# Side-chain swaps in an antibody Fv against a DUF6817 protein

The target is a DUF6817 domain-containing protein from the fungal group leotiomyceta, and the sequence used here may be just one domain of it. Its site combines helices and loops, with charged side chains lying beside a nonpolar patch.

Target sequence: MDHQPLTASSTTNSAMSVSATEPPPPGTDQPTTSHPKFAFLEELTGTQRHGNKTFYRHLFNVYTYLKKHGAPDEVCDAGLFHSIYGTESYTFQSERVTRDVVRGFIGDYAEELVYLFCATKDRFTVIVNNTMGLSARQARDLCCIEFANKWDQNKDRRYQRQLIMLAEAVVRLERESQGD

Starting antibody Fv: VH: QVQLVESGGGVVRPGRSLRLSCAASGFTFSDYNMNWVRQAPGKGLEWVAYINTSPTIKYYRDSVKGRFTISRDDSKNTLYLQMNSLRTEDTAVYYCARNKSPGTGINIGPHGIGVWGLGTTVTVSS VL: DIVMTQSPLSLSVTPGEPASISCRSSQSLLDDDGAEKADWYLQKPGHSPQLLIYLTSKRASGVPDRFSGSGSGTEYTLKISRVEAEDVGVYYCMQDAGTQDTFGQGTKLEIK

Computed backbone of the complex, before any changes:
């Protein structure tokens, strides 16, 4: 049940410039990119700018980072949708986006992570220190998503300290969620 | 038409408790993040507490943490502030205040404090 | 705790003249998404506060265009291009960057 790829297939155009003998990177799976959630997001976010890329490209990059590093499917899906409601500082609106619609694509647990990511004031500080008192699992998962989010935007190394703090928090919170 | 009406203020001795209520009308209360802000006599504004729509996210000023609890009942369109272990420095007019933008649905927007009630007076004295 | 320090604390202005109020924060109000998280409020005599400016420079609904906000980092300014009698009151800056909002001390504006 973790993967239900549609029969529609696609190949990346980068295959034209890459040796045919190279395996695809771990954590990428062409059948998962045909799932309706990707088409939905691309329709809504594919033309909006996010820095030097589209909003869709940013969301997809966070998804593939989490997938590549072995995050559970719910966390990967939350990463894919992580800012679909906008934030107080990054405006995004669509009448086609509601919490129920997003829950229909990614389930209740993943959608709650998306909501918390979008709605939390001073997000980095609050999630890295878990000052809301979330479960160790939720806090860990939010830290993973924030890590992937900052990683995608870290070309100039501006987030190096925050990335270290998030990684340390994930390790700590994994022990708490397993050792409880 | 948008309206916030506070109640529950009064005169109490230090160490006692009060519960403030704020009745909301003219908007979909469950869509908005809410605040309490206070103003001591002759003094400036002081933010007290915040609650979002879920309502998992709650923030407090340090001087009231552990003594005050913000809550909401969306079925009654009502915001609450439970104030325990009151001190003389808690003496103030308490405003119920709504953020400018909805905090849920399709439009998570700025948290500026756009709508204010008339306030209710709390006096803590011996 | 982010401290907001206003100057001046009191201001007397001839009607029709400009006014300027400054606010300094103890740390940057820039958030993770690139927004400058400063607001301005006016409390007219005998009234509840009202929002004038949010996100440093955006006017709230119904606020006249003679009010403008600017700033970045730790320095923020409210300007009134031509003061009118209805502008009398106490002006507050507020930071919205941390989990705890904090107001400045207030600036009382009077007509000369």
């Amino acid at each position: 049940m973790d993967h239900q790829p549609l029969t529609a297939s696609s190949t990346t155009n980068s295959a034209m410039s890459v040796s045919a003998t190279e395996p695809p990177p771990p954590g990428t799976d062409q059948p998962t990119t045909s799932h309706p959630k990707f088409a939905f997001l691309e329709e809504l976010t594919g033309t909006q700018r996010h820095g030097n890329k589209t909003f869709y490209r940013h969301l997809f990059n966070v998804y593939t980072y989490l997938k590549k590093h072995g995050a559970p499917d719910e966390v990967c899906d939350a990463g894919l949708f992580h800012s679909i409601y906008g934030t107080e500082s990054y405006t995004f609106q669509s009448e086609r986006v509601t919490r129920d619609v997003v829950r229909g694509f990614i389930g209740d647990y993943a959608e709650e992570l998306v909501y918390l990511f979008c709605a939390t004031k001073d997000r980095f500080t609050v999630i890295v220190n878990n000052t809301m008192g979330l479960s160790a699992r939720q806090a860990r998962d939010l830290c993973c998503i924030e890590f992937a989010n900052k990683w995608d935007q870290n070309k100039d190394r501006r987030y190096q300290r925050q990335l270290i703090m998030l990684a340390e928090a994930v390790v700590r919170l994994e022990r708490e969620s397993q050792g409880d | 038409q948008v309206q916030l009406v506070e109640s529950g203020g009064g005169v109490v001795r230090p160490g006692r408790s009060l519960r403030l209520s704020c009745a909301a009308s003219g908007f979909t209360f469950s869509d908005y993040n809410m605040n309490w802000v206070r103003q001591a006599p002759g003094k400036g504004l002081e933010w007290v507490a915040y609650i979002n729509t879920s309502p998992t996210i709650k923030y407090y000023r340090d001087s009231v943490k552990g003594r005050f609890t913000i809550s909401r009942d969306d079925s009654k369109n009502t915001l609450y502030l439970q104030m325990n272990s009151l001190r003389t420095e808690d003496t103030a007019v308490y405003y119920c205040a709504r953020n400018k933008s909805p905090g849920t649905g399709i439009n998570i927007g700025p948290h500026g404090i756009g709508v204010w009630g008339l306030g209710t007076t709390v006096t803590v004295s011996s | 705790d982010i401290v907001m320090t206003q100057s001046p604390l009191s201001l007397s202005v001839t009607p029709g003249e400009p006014a300027s109020i400054s606010c300094r924060s103890s740390q940057s109000l820039l958030d993770d998404d690139g927004a400058e998280k400063a607001d301005w409020y006016l409390q007219k005599p005998g009234h509840s506060p009202q929002l004038l400016i949010y996100l440093t420079s955006k006017r709230a609904s119904g606020v006249p265009d003679r009010f403008s906000g600017s700033g970045s980092g730790t320095e923020y300014t409210l300007k009134i291009s031509r003061v009118e009698a209805e502008d009398v009151g106490v002006y507050y800056c507020m930071q919205d960057a941390g989990t705890q909002d904090t107001f400045g001390q207030g600036t009382k504006l009077e007509i000369k």

Residues are numbered sequentially along each chain, without a standard antibody scheme. All structures and effects on binding described here are computed estimates, and none has been tested by experiment.

In the starting model, heavy-chain I108 rests against target Y85, T87, Y115, C118 and A119, while heavy-chain N52 and T53 hydrogen-bond to target Y115. The light chain supplies salt bridges: D32 to target K150, K37 to target E88, and both D96 and D101 to target K121. Each mutant is compared with the current lead, the best design so far, which at first is this starting Fv.

## Light-chain D101Y

Light-chain D101Y scores below the current lead. The aspartate, in CDR-L3, forms a salt bridge with target K121, whereas the tyrosine mutant cannot be placed reliably on the target. Trading a compact negative charge for a neutral ring probably removes a useful partner for that lysine.

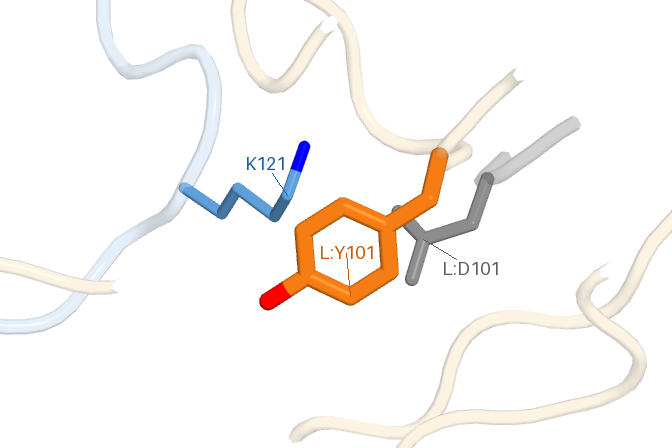
Light-chain D101Y is shown with the old side chain in gray, the new one in orange and target K121 in blue. In every panel, a dashed line is a polar contact in that particular model; a bond that most other predictions lack is treated as absent in the text.

## Heavy-chain I57K + light-chain D32W

The double mutant heavy-chain I57K + light-chain D32W also scores below the lead. Heavy-chain I57, in CDR-H2, lies against target A119, T120 and M132, and light-chain D32, in CDR-L1, touches target F124 while pairing with K150. The mutant has no dependable pose. Either the charge at a largely nonpolar contact or the bulk of tryptophan could be responsible.

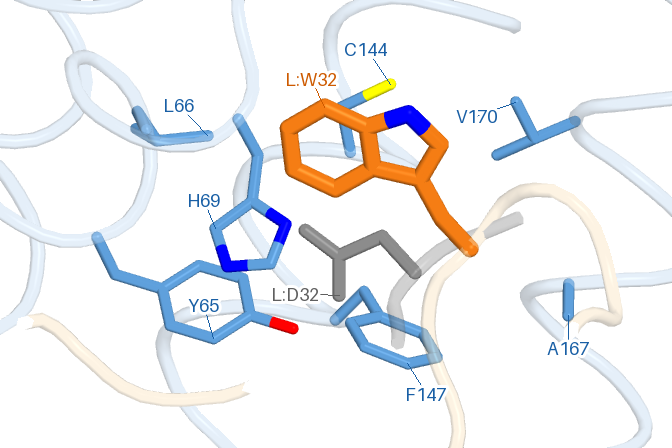
Light-chain D32W appears with target Y65, H69, F147 and nearby residues, with the old binder overlaid on the new pose.

## Light-chain T99K

With light-chain T99K, the design scores far below the lead. This CDR-L3 threonine only grazes target K121, D122 and V126, yet its replacement leaves the whole pose uncertain. Lysine might have paired with target D122, but it may instead crowd the interface or repel target K121.

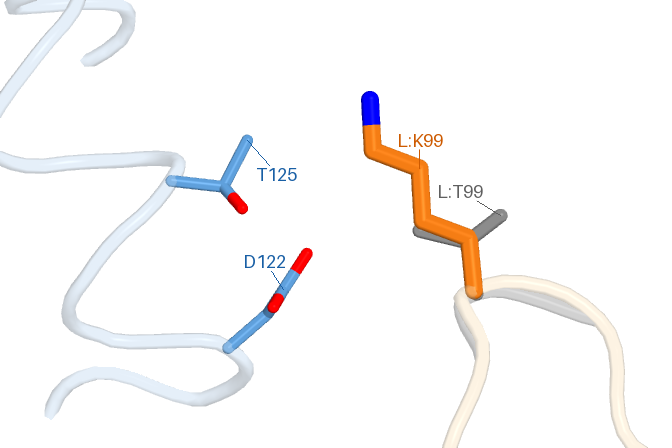
Light-chain T99K is drawn with target D122 and T125, with the old binder superimposed on the new pose.

## Light-chain D32F

Light-chain D32F scores far below the lead. The aspartate's contacts with target F124 and K150 give way to a complex that cannot be modeled with confidence. Aromatic rings often pack well together, but there may be too little room for one beside target F124.

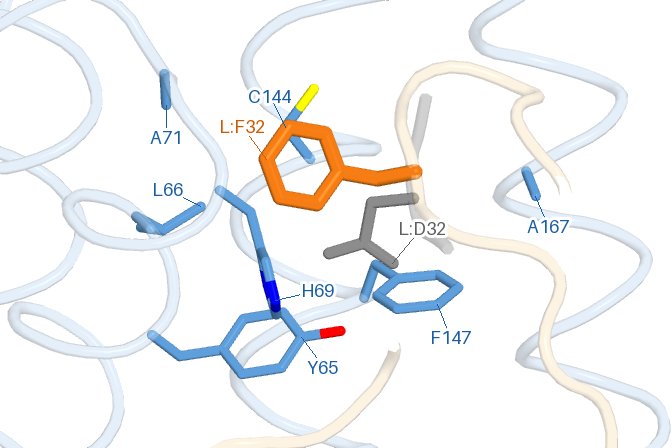
Light-chain D32F appears with target Y65, H69, F147 and their neighbors, with the old binder aligned to the new pose.

## Light-chain D32S

Light-chain D32S scores above the starting design and becomes the current lead. Serine gives up the salt bridge to target K150, stays against F124 and makes a hydrogen bond through its own backbone to Q162. Together with the aromatic swaps, this suggests that small size matters more here than charge.

The pose also moves. Heavy-chain N33 gains a hydrogen bond to the backbone of target A119, heavy-chain T53 settles against target Y115, and the backbone of heavy-chain G105 bonds to target Q93. In exchange, heavy-chain I57 and I108 leave target A119, and heavy-chain Y59 loses its bond to the backbone of target K121. The benefit may therefore be spread across the interface. D32S is carried forward.

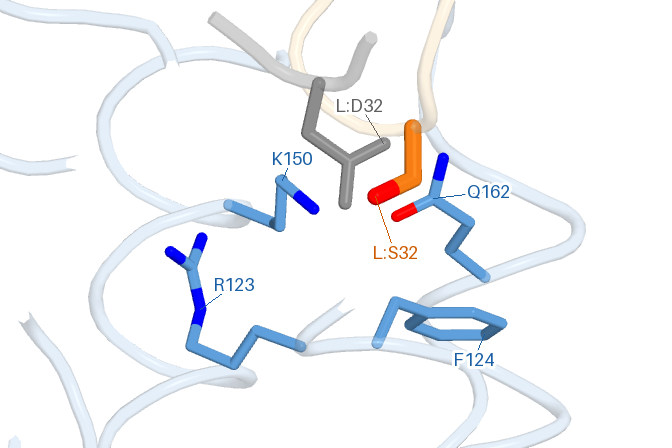
Light-chain D32S is shown among target R123, F124, K150 and Q162.

## Heavy-chain T53M + H111M

Heavy-chain T53M + H111M scores about level with the lead and is not kept. In CDR-H2, M53 still touches target Y115 but lacks threonine's hydrogen bond to it. In CDR-H3, M111 stays against target E88 but lacks histidine's bond to the backbone of T87. New packing elsewhere, including heavy-chain I108 against target C118 and A119, may offset these losses.

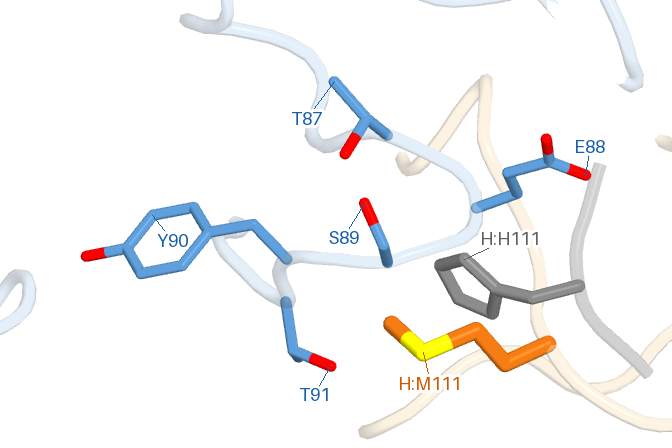
Heavy-chain H111M is drawn beside the target loop from T87 to T91.

## Light-chain K37R

The light-chain K37R mutant scores far below the lead. The CDR-L1 lysine forms a salt bridge with target E88, but arginine merely brushes E88 and S89. The Fv shifts and loses the heavy-chain N33, T53 and G105 contacts that arrived with light-chain D32S. Positive charge alone seems insufficient, perhaps because arginine's broad, flat tip cannot sit where lysine's amine does.

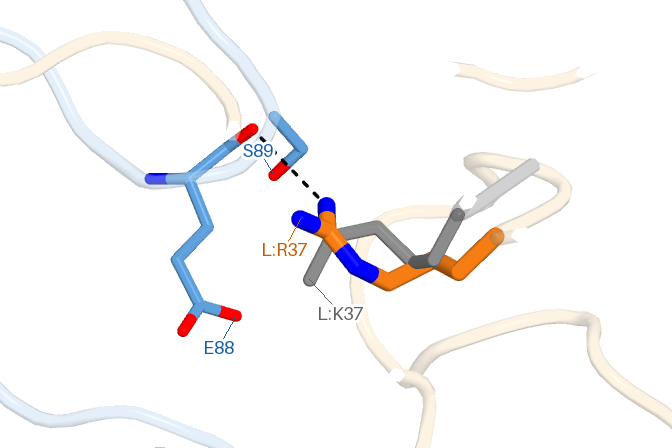
Light-chain K37R is shown with target E88 and S89.

## Light-chain G98F + D101E

Together, light-chain G98F + D101E score below the lead. Glycine lightly touches target K121, and the much larger phenylalanine only skims K121 and D122. Glutamate preserves the salt bridge to target K121 and adds packing against it. However, the pose moves and sheds the same heavy-chain N33, T53 and G105 contacts. Extra bulk in CDR-L3 may displace the Fv, though neither swap can be singled out.

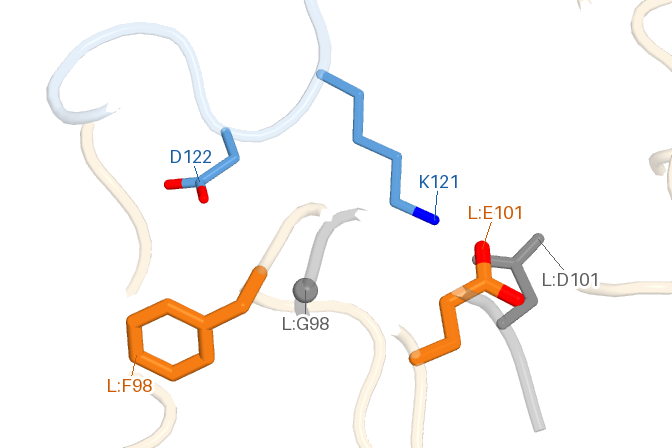
Light-chain G98F + D101E is shown with target K121 and D122.

## Light-chain K37V

Light-chain K37V drops the design far below the lead. Valine is short and uncharged, so it cannot reproduce the salt bridge to target E88, and no trustworthy pose emerges. Taken with the arginine result, this implies that the position needs both the charge and the shape of lysine.

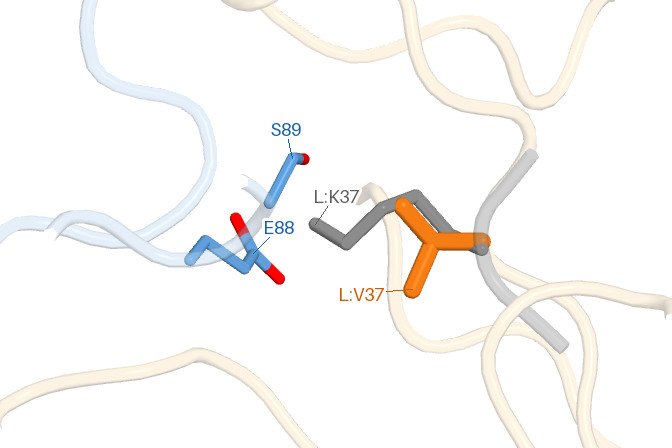
Light-chain K37V is drawn with target E88 and S89.

## Light-chain L55R

Light-chain L55R scores below the lead. The CDR-L2 leucine lies against target E88 and S89, and arginine replaces that packing with a hydrogen bond to the backbone of E88. As the pose adjusts, heavy-chain N33 and P110 lose their interactions with target A119. The new bond apparently does not repay the disturbed fit.

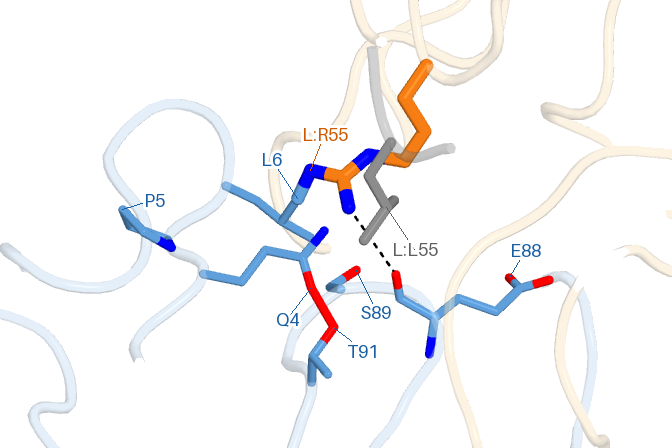
Light-chain L55R appears with target Q4, P5, L6, E88, S89 and T91.

## Light-chain A97N

The light-chain A97N swap comes in below the lead. This CDR-L3 alanine has only a glancing contact with target D122, and asparagine makes no consistent contact at all. That small difference explains little. The cost may lie in an accompanying shift, which again removes the heavy-chain N33, T53 and G105 contacts.

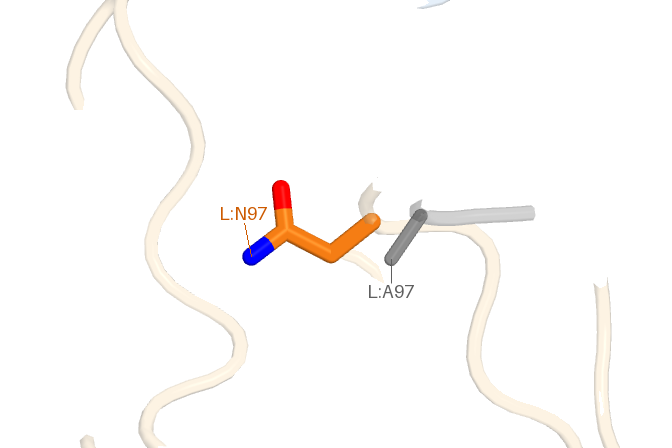
Light-chain A97N is shown with no target residue near enough to draw.

## Heavy-chain I108F

Heavy-chain I108F scores far below the lead. The CDR-H3 isoleucine nestles against target Y85 and Y115, and its backbone hydrogen-bonds to that of Y85. With phenylalanine, the placement of the Fv becomes unreliable. Both side chains are hydrophobic, so the likely problem is a rigid ring too large for the space.

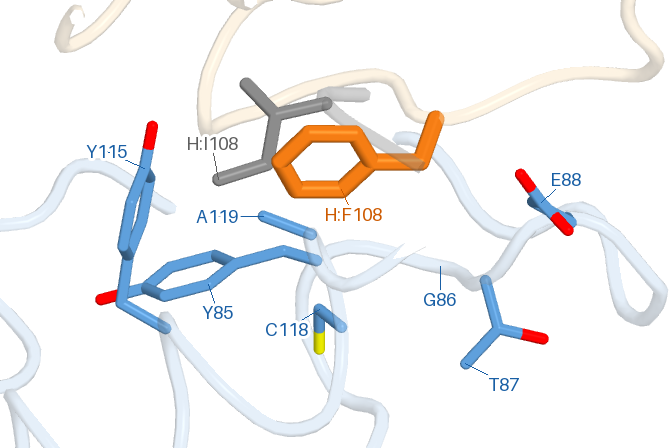
Heavy-chain I108F is drawn with target Y85 through E88, Y115, C118 and A119.

## Light-chain D101S

With light-chain D101S, the design scores below the lead. The salt bridge to target K121 becomes a hydrogen bond, and the heavy-chain N33, T53 and G105 contacts are lost, although heavy-chain N52 regains its bond to target Y115. The tyrosine and serine mutants both suggest that negative charge helps here. Glutamate retains that charge but is tested only alongside G98F, so its own effect is unknown.

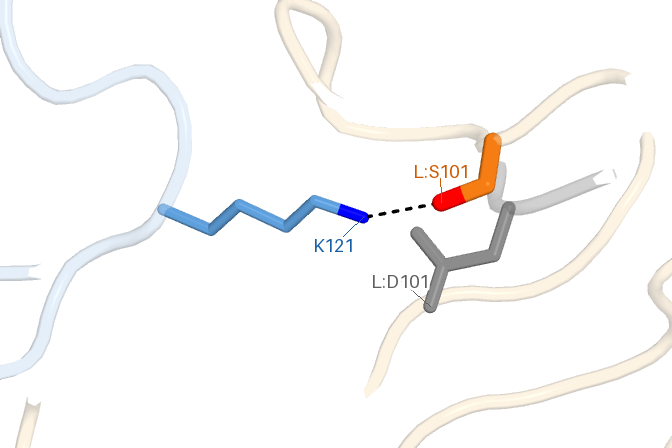
Light-chain D101S is shown beside target K121.

## Heavy-chain K100G + P102G

Heavy-chain K100G + P102G scores far above the current lead and replaces it. Neither CDR-H3 position contacts the target consistently, before or after, so direct contacts do not explain the gain. Elsewhere, heavy-chain I108 reaches target C118, and light-chain K37 adds a hydrogen bond to the backbone of target E88. Light-chain D96 no longer lies near the like charge of E88, although light-chain D33 now does.

Glycine permits backbone angles that other residues, especially proline, cannot easily adopt, so the loop may settle more comfortably. Removing the lysine's charge could also matter, and the credit belongs to the pair.

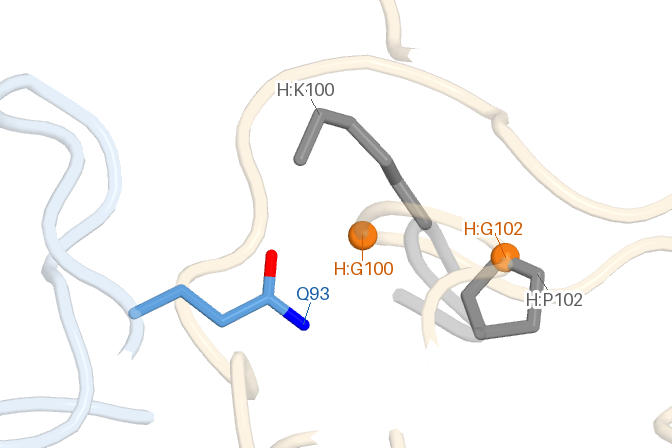
Heavy-chain K100G + P102G is drawn with target Q93.

## Light-chain D32S + heavy-chain K100G + P102G

The best design overall carries light-chain D32S + heavy-chain K100G + P102G. It scores far above the starting Fv, and its interface is predicted with confidence.

Final Fv: VH: QVQLVESGGGVVRPGRSLRLSCAASGFTFSDYNMNWVRQAPGKGLEWVAYINTSPTIKYYRDSVKGRFTISRDDSKNTLYLQMNSLRTEDTAVYYCARNGSGGTGINIGPHGIGVWGLGTTVTVSS VL: DIVMTQSPLSLSVTPGEPASISCRSSQSLLDSDGAEKADWYLQKPGHSPQLLIYLTSKRASGVPDRFSGSGSGTEYTLKISRVEAEDVGVYYCMQDAGTQDTFGQGTKLEIK

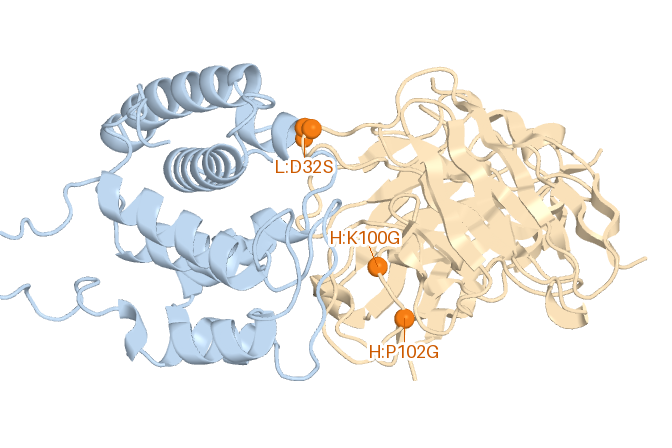
The whole final complex shows the target in pale blue and the binder in pale orange, with orange spheres marking light-chain D32S and heavy-chain K100G + P102G.

## What this target wants from a binder

The predictions favor a branched aliphatic side chain at heavy-chain I108, fitted against target Y85, Y115, C118 and A119. In the final model, heavy-chain I106 and I57 extend the nonpolar contact, while heavy-chain N33, T53 and G105 hydrogen-bond to target A119, Y115 and Q93, respectively.

The favored charges are lysine at light-chain 37, facing target E88, and aspartate at light-chain 101, which joins light-chain D96 at target K121. Small residues are preferred at light-chain 32, where serine does best among those tried, and at heavy-chain 100 and 102, as a pair of glycines.

The models disfavor aromatic rings at heavy-chain 108 and light-chain 32, new positive charges at light-chain 55 and 99, neutral replacements at light-chain 101, and extra bulk in CDR-L3. Even the conservative light-chain K37R is best avoided, since predicted binding at this site appears to depend on the shape of a side chain as well as its charge.